Designing a minibinder for precorrin-6A synthase

The target is precorrin-6A synthase (deacetylating): MLEEHLPGAVTASSRRVTRSGTGRPGYGLLPAVGDWRSARADIYERLISEELGEDQTGAFLVWGDPSLYDSTIGILEEVLERGRVVFGYDVVPGISSVSALVARHRTGLNRVARPVQITTGRRLAEGFPEGVDDVVVMLDAHQSFRAYADQDVDIYWGAYIGTPDEILVSGPLAEAAPRIERLRAQARERKGWIMDTYLLRRRPSES

The starting binder, our initial reference, is: GKKKKIFLIDASYPFSLRQIEEIVKKYKDIKVFLVVDFPRPALFDDDDDEKDFPNFFKFFAKKYRKRLKVKILYFDDD

A model of the two together, with the target as the first chain:
């Protein structure tokens, strides 16, 4: 009853999109031919039509930049294209975890005229990306940076960035990796979860 | 004319809270939805990744529930 009588606090949930297959995790399918993108659009359409009145303003807070990770912008555009709900929207950028990471380490994201890649631990485990020397890695349960510890690579690592529990480690990967592994394991054991991000930076062949 | 309006807001970590609070103050009857909308199949194909994900969502939802009047939406399949 707390939420029913207290302004400023709301707790709710949406229905889950169910999985269509057997045995293997994957997209939930609940339109008969669903894909993940279409299922997301269905949920947003329902929310906008059922939860916002005419002339009412809503705010959708999305984790991460709205343009990353199968863009919510694209989902809203699909809902508009369907034509069943009419709305206008503005995108409000924030400070992403990538920007916060490099700011907390007092380093740049990419070097002048050089690319940076944003990827995952799984992709990093498949190989260091070609054509870049600066790689941001998100969602890395297996600490895939370890594969590169014998190379001339620096790491800038952060967990819980911007919170009181923030942990930052940087330096040559060979030296930093054991510290990161220890700190990450300890933090995950204590809190029951970990959310970390890191930047790998290959030192140029000298100079 | 009458038209629904949406702000689509980057809610990454605490730096976004100030921005969100300013928008919520500006619009008296704004409804706020915290959307946990994550492209799961592209990022998680490993059981260890899946174990941290639910606990992260609980932390993320709890963080905003204490500061903002929000409706929390989970996009998950199981």
């Amino acid at each position: 009853m707390l939420e029913e009588h207290l302004p400023g606090a709301v707790t709710a949930s949406s229905r889950r999109v169910t999985r269509s297959g057997t045995g293997r995790p994957g997209y939930g399918l609940l339109p008969a031919v669903g894909d993940w993108r279409s299922a997301r659009a269905d949920i947003y359409e329902r929310l906008i039509s059922e939860e916002l009145g005419e002339d009412q303003t809503g705010a959708f807070l999305v984790w991460g930049d709205p343009s990353l990770y199968d863009s919510t912008i694209g989902i809203l555009e699909e809902v508009l294209e369907r034509g069943r709900v009419v709305f206008g929207y503005d995108v409000v950028p924030g400070i992403s975890s990538v920007s916060a990471l490099v700011a907390r380490h007092r380093t740049g994201l990419n070097r002048v005229a050089r690319p940076v890649q944003i990827t995952t631990g799984r992709r990093l485990a498949e190989g260091f990306p070609e054509g870049v020397d600066d790689v941001v890695v998100m969602l890395d349960a297996h600490q895939s940076f370890r594969a590169y510890a014998d190379q001339d690579v620096d790491i800038y690592w952060g967990a819980y960035i911007g919170t009181p529990d923030e942990i930052l480690v940087s330096g040559p990967l060979a030296e930093a990796a054991p510290r990161i592994e220890r700190l990450r394991a300890q933090a995950r054991e204590r809190k029951g979860w970990i959310m970390d991000t890191y930047l790998l930076r290959r030192r140029p062949s000298e100079s | 004319g009458k038209k629904k309006k949406i702000f689509l807001i980057d809610a990454s970590y605490p730096f976004s809270l100030r921005q969100i609070e300013e928008i919520v103050k500006k619009y008296k009857d704004i409804k706020v939805f915290l959307v946990v909308d994550f492209p799961r199949p592209a990022l998680f194909d490993d059981d260890d990744d899946e174990k941290d994900f639910p606990n992260f969502f609980k932390f993320f939802a709890k963080k905003y529930r204490k500061r903002l009047k929000v409706k929390i939406l989970y996009f998950d399949d199981d």

All structures and binding outcomes here come from computation, not measurement.

What do P14N, D45Q and K71Y together do to affinity? In the binder, Pro14 rests against the target's Gly162 and Thr163, while Asp45 and Lys71 form salt bridges with its Arg122 and Glu51, respectively.

They are predicted to reduce it, so the reference stays. Asn14 only grazes the target, Gln45 hydrogen-bonds to the backbone of target Gly121, and Tyr71 hydrogen-bonds to Glu51. These neutral partners may not make up for the lost charge pairs and proline contacts.

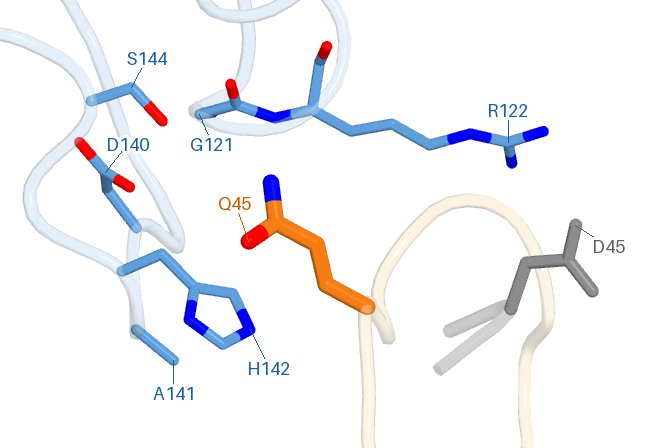
D45Q near target Gly121, Arg122 and His142, with the old binder laid onto the new pose, the old side chain gray, the new one orange and target residues blue. Only one of the repeated predictions is pictured each time, with dashes for its possible hydrogen bonds; the discussion ignores those that don't recur across predictions.

Is the mutant with K3G, D10P and F33Y beneficial, detrimental or neutral? Binder Lys3, in a loop, touches target Val86 and Phe87. Asp10, on the binder's first strand, lies near target Asp65, and Phe33, on its second, meets target Glu51 and Phe60.

Beneficial, by prediction, and it becomes the reference. Gly3 keeps just a backbone hydrogen bond to target Asp55, Pro10 sits against target Asp65, Pro66 and Val92, and Tyr33 hydrogen-bonds to Glu51. Removing repulsion between the aspartates and adding a hydroxyl could both help, though neither effect is isolated.

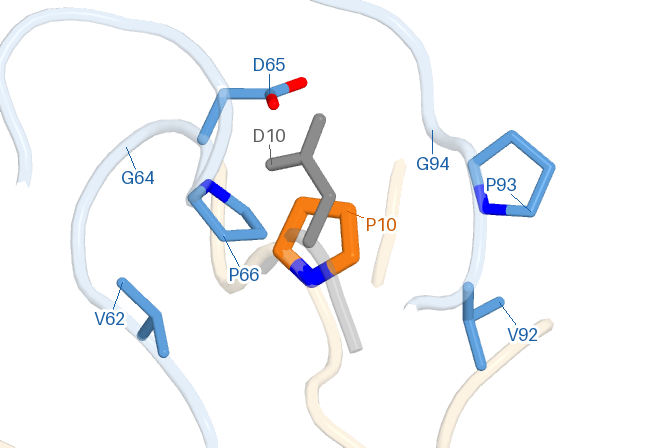
D10P beside target Asp65, Pro66 and Val92.

Which word describes the binding consequence of K4M, Y64F and D76E? Binder Lys4 hydrogen-bonds to the target backbone at Ile48, Ser49 and Leu52, Tyr64 touches target Leu61, and Asp76 skims target Val17 and Arg19.

Decline is the prediction. Met4 keeps nonpolar contacts but loses those hydrogen bonds, Phe64 has no lasting contact, and Glu76 only brushes target Arg16. Lysine's charged tip probably suits the carbonyls at the end of the target helix better than methionine does.

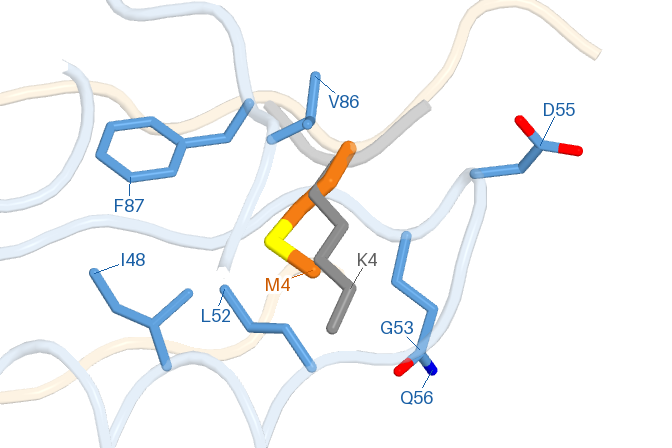
K4M among target Ile48, Leu52 and Phe87.

How does affinity respond to K5Q and D49Q? Binder Lys5, on the first strand, forms a salt bridge with target Asp90, and Asp49, on the third helix, touches target Ala141.

Predicted affinity rises, and this mutant becomes the reference. Gln5 keeps the backbone pairing with target Gln56 and Gly58, loses the salt bridge and meets target Gly88, while Gln49 still touches Ala141. These local changes do not explain the gain, although new backbone pairing between binder Ile72 and target Val10 may contribute.

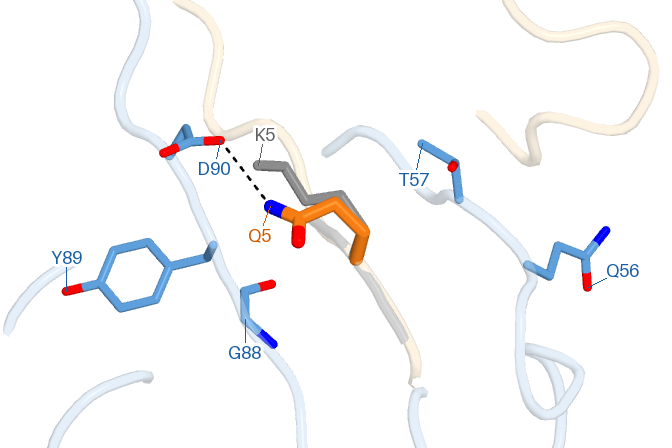
K5Q near target Gln56, Gly88 and Asp90.

Would you call I6N with D52Q beneficial, detrimental or neutral? Binder Ile6 nestles among target Ile48, Leu52, Phe60, Phe87 and Tyr89, and binder Asp52 pairs its charge with target Arg188.

Strongly detrimental, as modelled. The pose shifts, Asn6 loses Ile48, Leu52 and Phe87, and Gln52 stays beside Arg188 without a salt bridge. Burying a polar amide in a hydrophobic pocket is probably costly, and the lost charge pair may add to that.

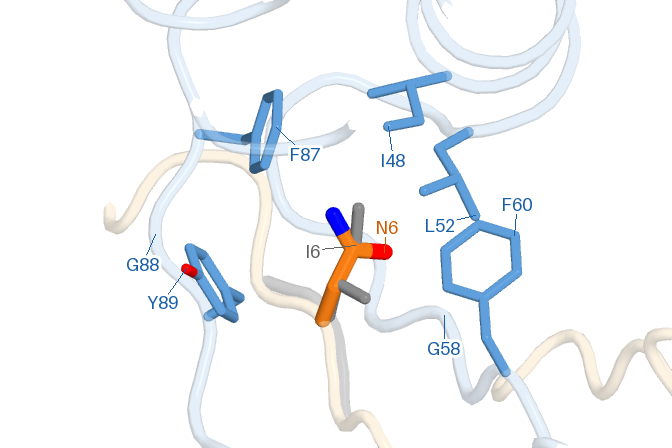
I6N among target Ile48, Leu52, Phe60, Phe87 and Tyr89.

What follows for binding from F38V, F44Y and N55S? Neither binder phenylalanine holds a steady contact, but Asn55, on the third helix, hydrogen-bonds to the backbone of target Gly192 and touches target Trp193.

Decline, according to the prediction. None of the new residues engages the target consistently, and nearby binder Asp52 loses its hydrogen bond to target Ile194. Serine may be too short to stand in for asparagine, though the phenylalanines could matter to the binder's own fold.

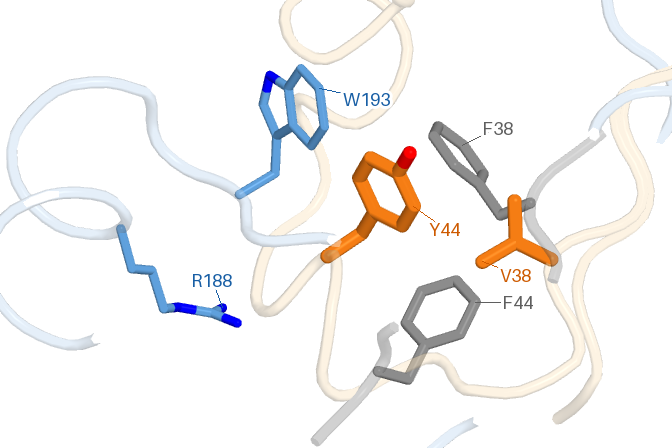
F44Y and F38V with target Arg188 and Trp193, the old binder overlaid on the new pose.

What happens to affinity with L8I and Q19K? Binder Leu8 occupies a pocket that includes target Phe60, Val62 and Ile73, and Gln19, on the first helix, hydrogen-bonds to the backbone of target Pro93.

Computed affinity stays about the same, and the reference is kept. Ile8 trades Phe60 and Val62 for target Leu76 and Tyr89, while Lys19 loses the hydrogen bond. The pocket seems to accept more than one hydrophobic shape.

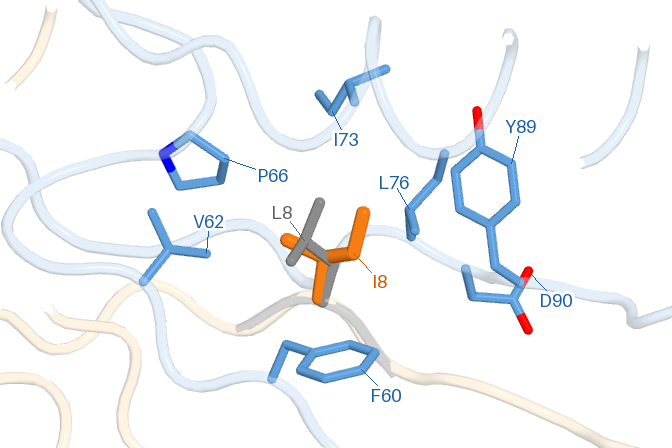
L8I among target Phe60, Val62, Leu76 and Tyr89.

Does the pair I72T and F75Y help, harm or make no difference? On the binder's third strand, Ile72 touches target Leu6 and Ala9 and pairs with the backbone of Val10, while Phe75 lies against target Ala12, Arg40, Ile43 and Tyr44.

It is predicted to harm binding. Thr72 has no stable contact, and Tyr75 retains only Arg40 and Ile43. Added polarity may loosen this strand from a largely nonpolar surface.

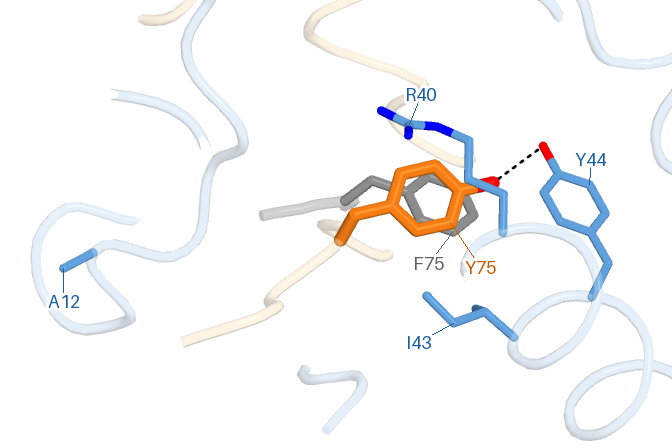
F75Y beside target Ala12, Arg40, Ile43 and Tyr44.

How would you sum up the effect of I9R and V35I? Both binder residues pair with the target's backbone, with Ile9 also touching target Leu61 and Val92, and Val35 touching target Phe60 and Leu61.

A large predicted decline. Arg9 keeps the same neighbors and Ile35 reaches target Tyr44, but the pose shifts, and binder Pro10 and Gln19 lose Val92. A long, charged side chain plausibly fits poorly in this nonpolar spot, although the extra bulk at position 35 may also count.

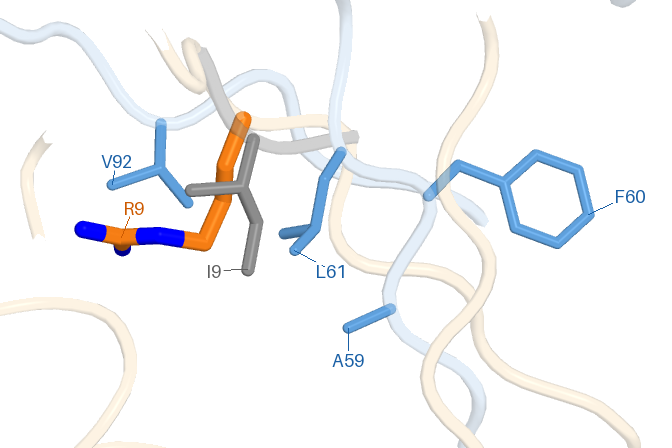
I9R near target Leu61 and Val92.

What do D46S and R65A do to affinity? Binder Asp46, in a loop, only skims target Leu139, Ala141 and His142, and binder Arg65 hydrogen-bonds to the backbone of target Pro7.

They leave predicted affinity roughly unchanged and are not kept. Ser46 settles against His142, while Ala65 loses steady contact. Either these contacts matter little or the gains offset the losses.

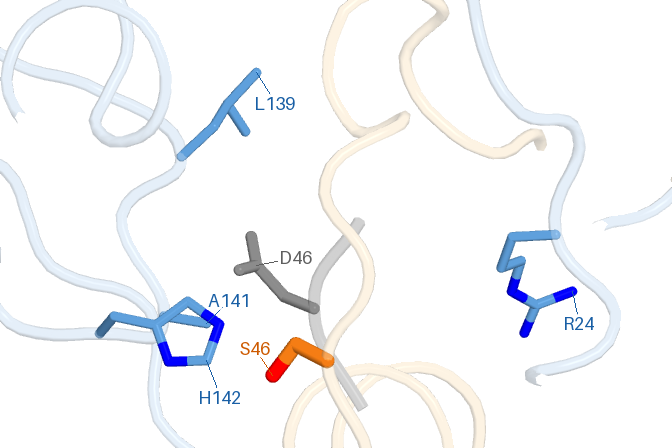
D46S near target Leu139, Ala141 and His142.

Which description fits I20F, V32L and A42V: beneficial, detrimental or neutral? Binder Ile20 and Val32 both touch target Leu61, Val32 also meets target Ala59, and binder Ala42 has no regular partner on the target.

Highly detrimental, the computation suggests. The pose moves, and although Phe20 still touches Leu61, Leu32 merely grazes Ala59 and Val42 gains no firm contact. Larger side chains may crowd the place where the binder's first helix and second strand meet the target.

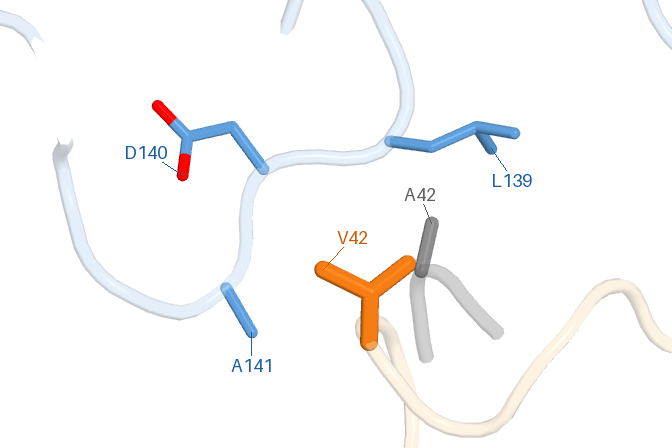
A42V with target Leu139, Asp140 and Ala141, the old binder overlaid on the new pose.

Put briefly, what is the consequence of D29Y, F56I and D76H? Binder Asp29 and Asp76 hydrogen-bond through their backbones to target Gln56 and Ser14, respectively, and binder Phe56 lies against target Trp63, Trp193 and Met195.

A steep decline in modelled binding. Tyr29 loses its hydrogen bond, Ile56 loses Met195, and His76 pairs with target Ala12 instead. Disturbed backbone bonding and poorer helix contacts could each contribute.

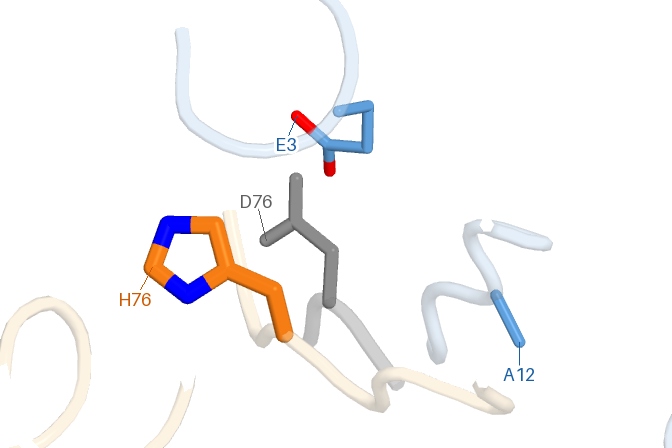
D76H near target Glu3 and Ala12.

Where does affinity go with F57Y and R65K? On the binder's third helix, Phe57 touches target Leu2 and Trp63, and Arg65 hydrogen-bonds to the backbone of target Pro7.

It is expected to stay about level, so the reference stands. Tyr57 keeps Trp63 but not Leu2, and Lys65 makes only glancing contact. Together with the earlier alanine, this suggests that the hydrogen bond from position 65 is dispensable.

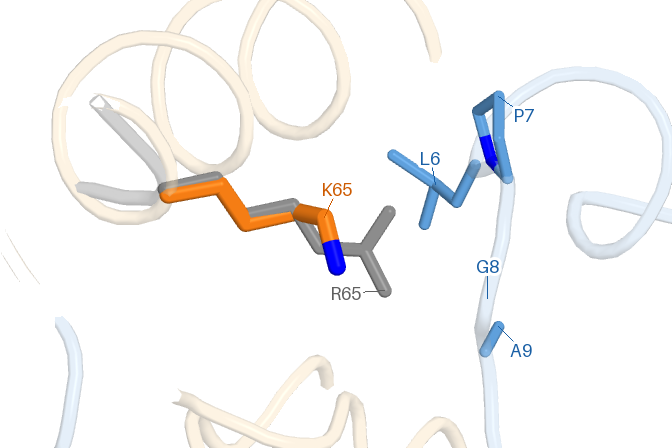
R65K beside target Pro7 and Gly8.

Is combining Q5K and L34Q helpful, harmful or neutral? Binder Gln5 touches target Gly88, and Leu34, on the second strand, rests on target Leu61.

Harmful, by prediction. Lys5 restores the salt bridge with target Asp90, and Gln34 still touches Leu61. An amide is probably a poor partner for that leucine. Lys5 also belongs to the poorer design in both comparisons at this position, though it is never changed alone.

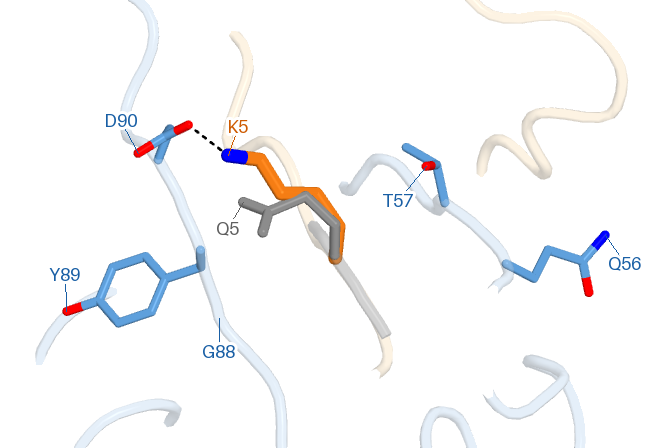
Q5K near target Gln56, Gly88 and Asp90.

What change in binding comes from L8M and F56A? Binder Leu8 sits among target residues including Phe60, Val62 and Ile73, and binder Phe56 meets target Trp63, Trp193 and Met195.

Essentially none is predicted, and the reference is retained. Met8 loses Phe60 but reaches target Leu76 and Tyr89, while Ala56 gives up Trp63. Unless methionine compensates, the ring at position 56 appears optional, so its loss alone is unlikely to explain the decline of the mutant containing F56I.

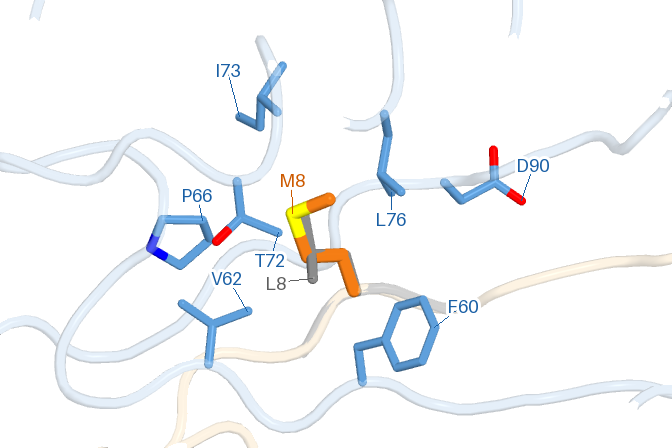
L8M among target Phe60, Val62, Ile73 and Leu76.

How do K4L, I9Y and Y74I affect affinity? Binder Lys4 hydrogen-bonds to the target backbone at Ile48, Ser49 and Leu52, Ile9 pairs with target Phe60 and Val62, and Tyr74 touches target Leu2 and Glu3.

They sharply reduce predicted affinity. The pose shifts, Leu4 hardly reaches the target, and Tyr9 loses its backbone pairing, though Ile74 stays paired with target Val10 and Ala12. This fits the earlier hints that position 4 needs a hydrogen-bonding tip and position 9 has little spare room.

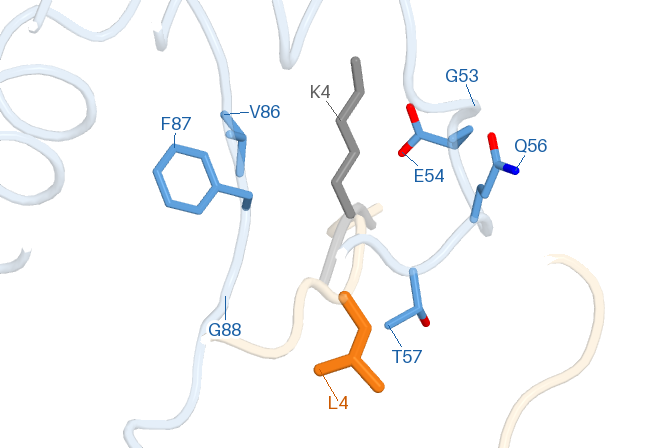
K4L near target Gly53, Glu54, Thr57 and Gly88.

The best predicted design carries K3G, K5Q, D10P, F33Y and D49Q: GKGKQIFLIPASYPFSLRQIEEIVKKYKDIKVYLVVDFPRPALFDDDDQEKDFPNFFKFFAKKYRKRLKVKILYFDDD

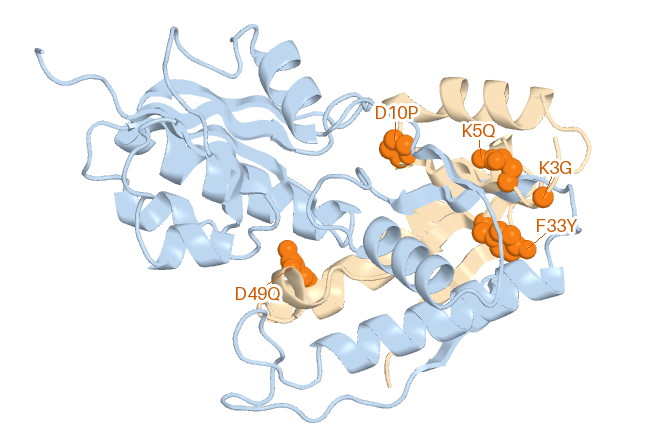
The whole final complex, with the target pale blue, the binder pale orange and side chains that differ from the start as orange spheres.

The predictions favor a binder that pairs its strands with the target's backbone. The first strand runs between target residues 56–62 and 88–92, the second follows the other side of 57–61, and the third pairs with 10–14. Along these strands they favor well-fitted hydrophobic side chains: Ile6 in the pocket by target Phe60 and Phe87, leucine, isoleucine or methionine at position 8, aliphatic Ile9, Val32 and Leu34 joining helical Ile20 around target Leu61, and Ile72 and Phe75 on the third strand.

At the edges, they favor binder Lys4 at the end of a target helix, an uncharged residue such as Pro10 beside target Asp65, Tyr33 facing target Glu51, and Asp52 and Asn55 near target Arg188 and Gly192. Because substitutions always come in groups, these individual preferences remain inferences. The predictions argue against polar or charged groups in the hydrophobic core, extra bulk around target Leu61, and changes that disturb the strand pairing.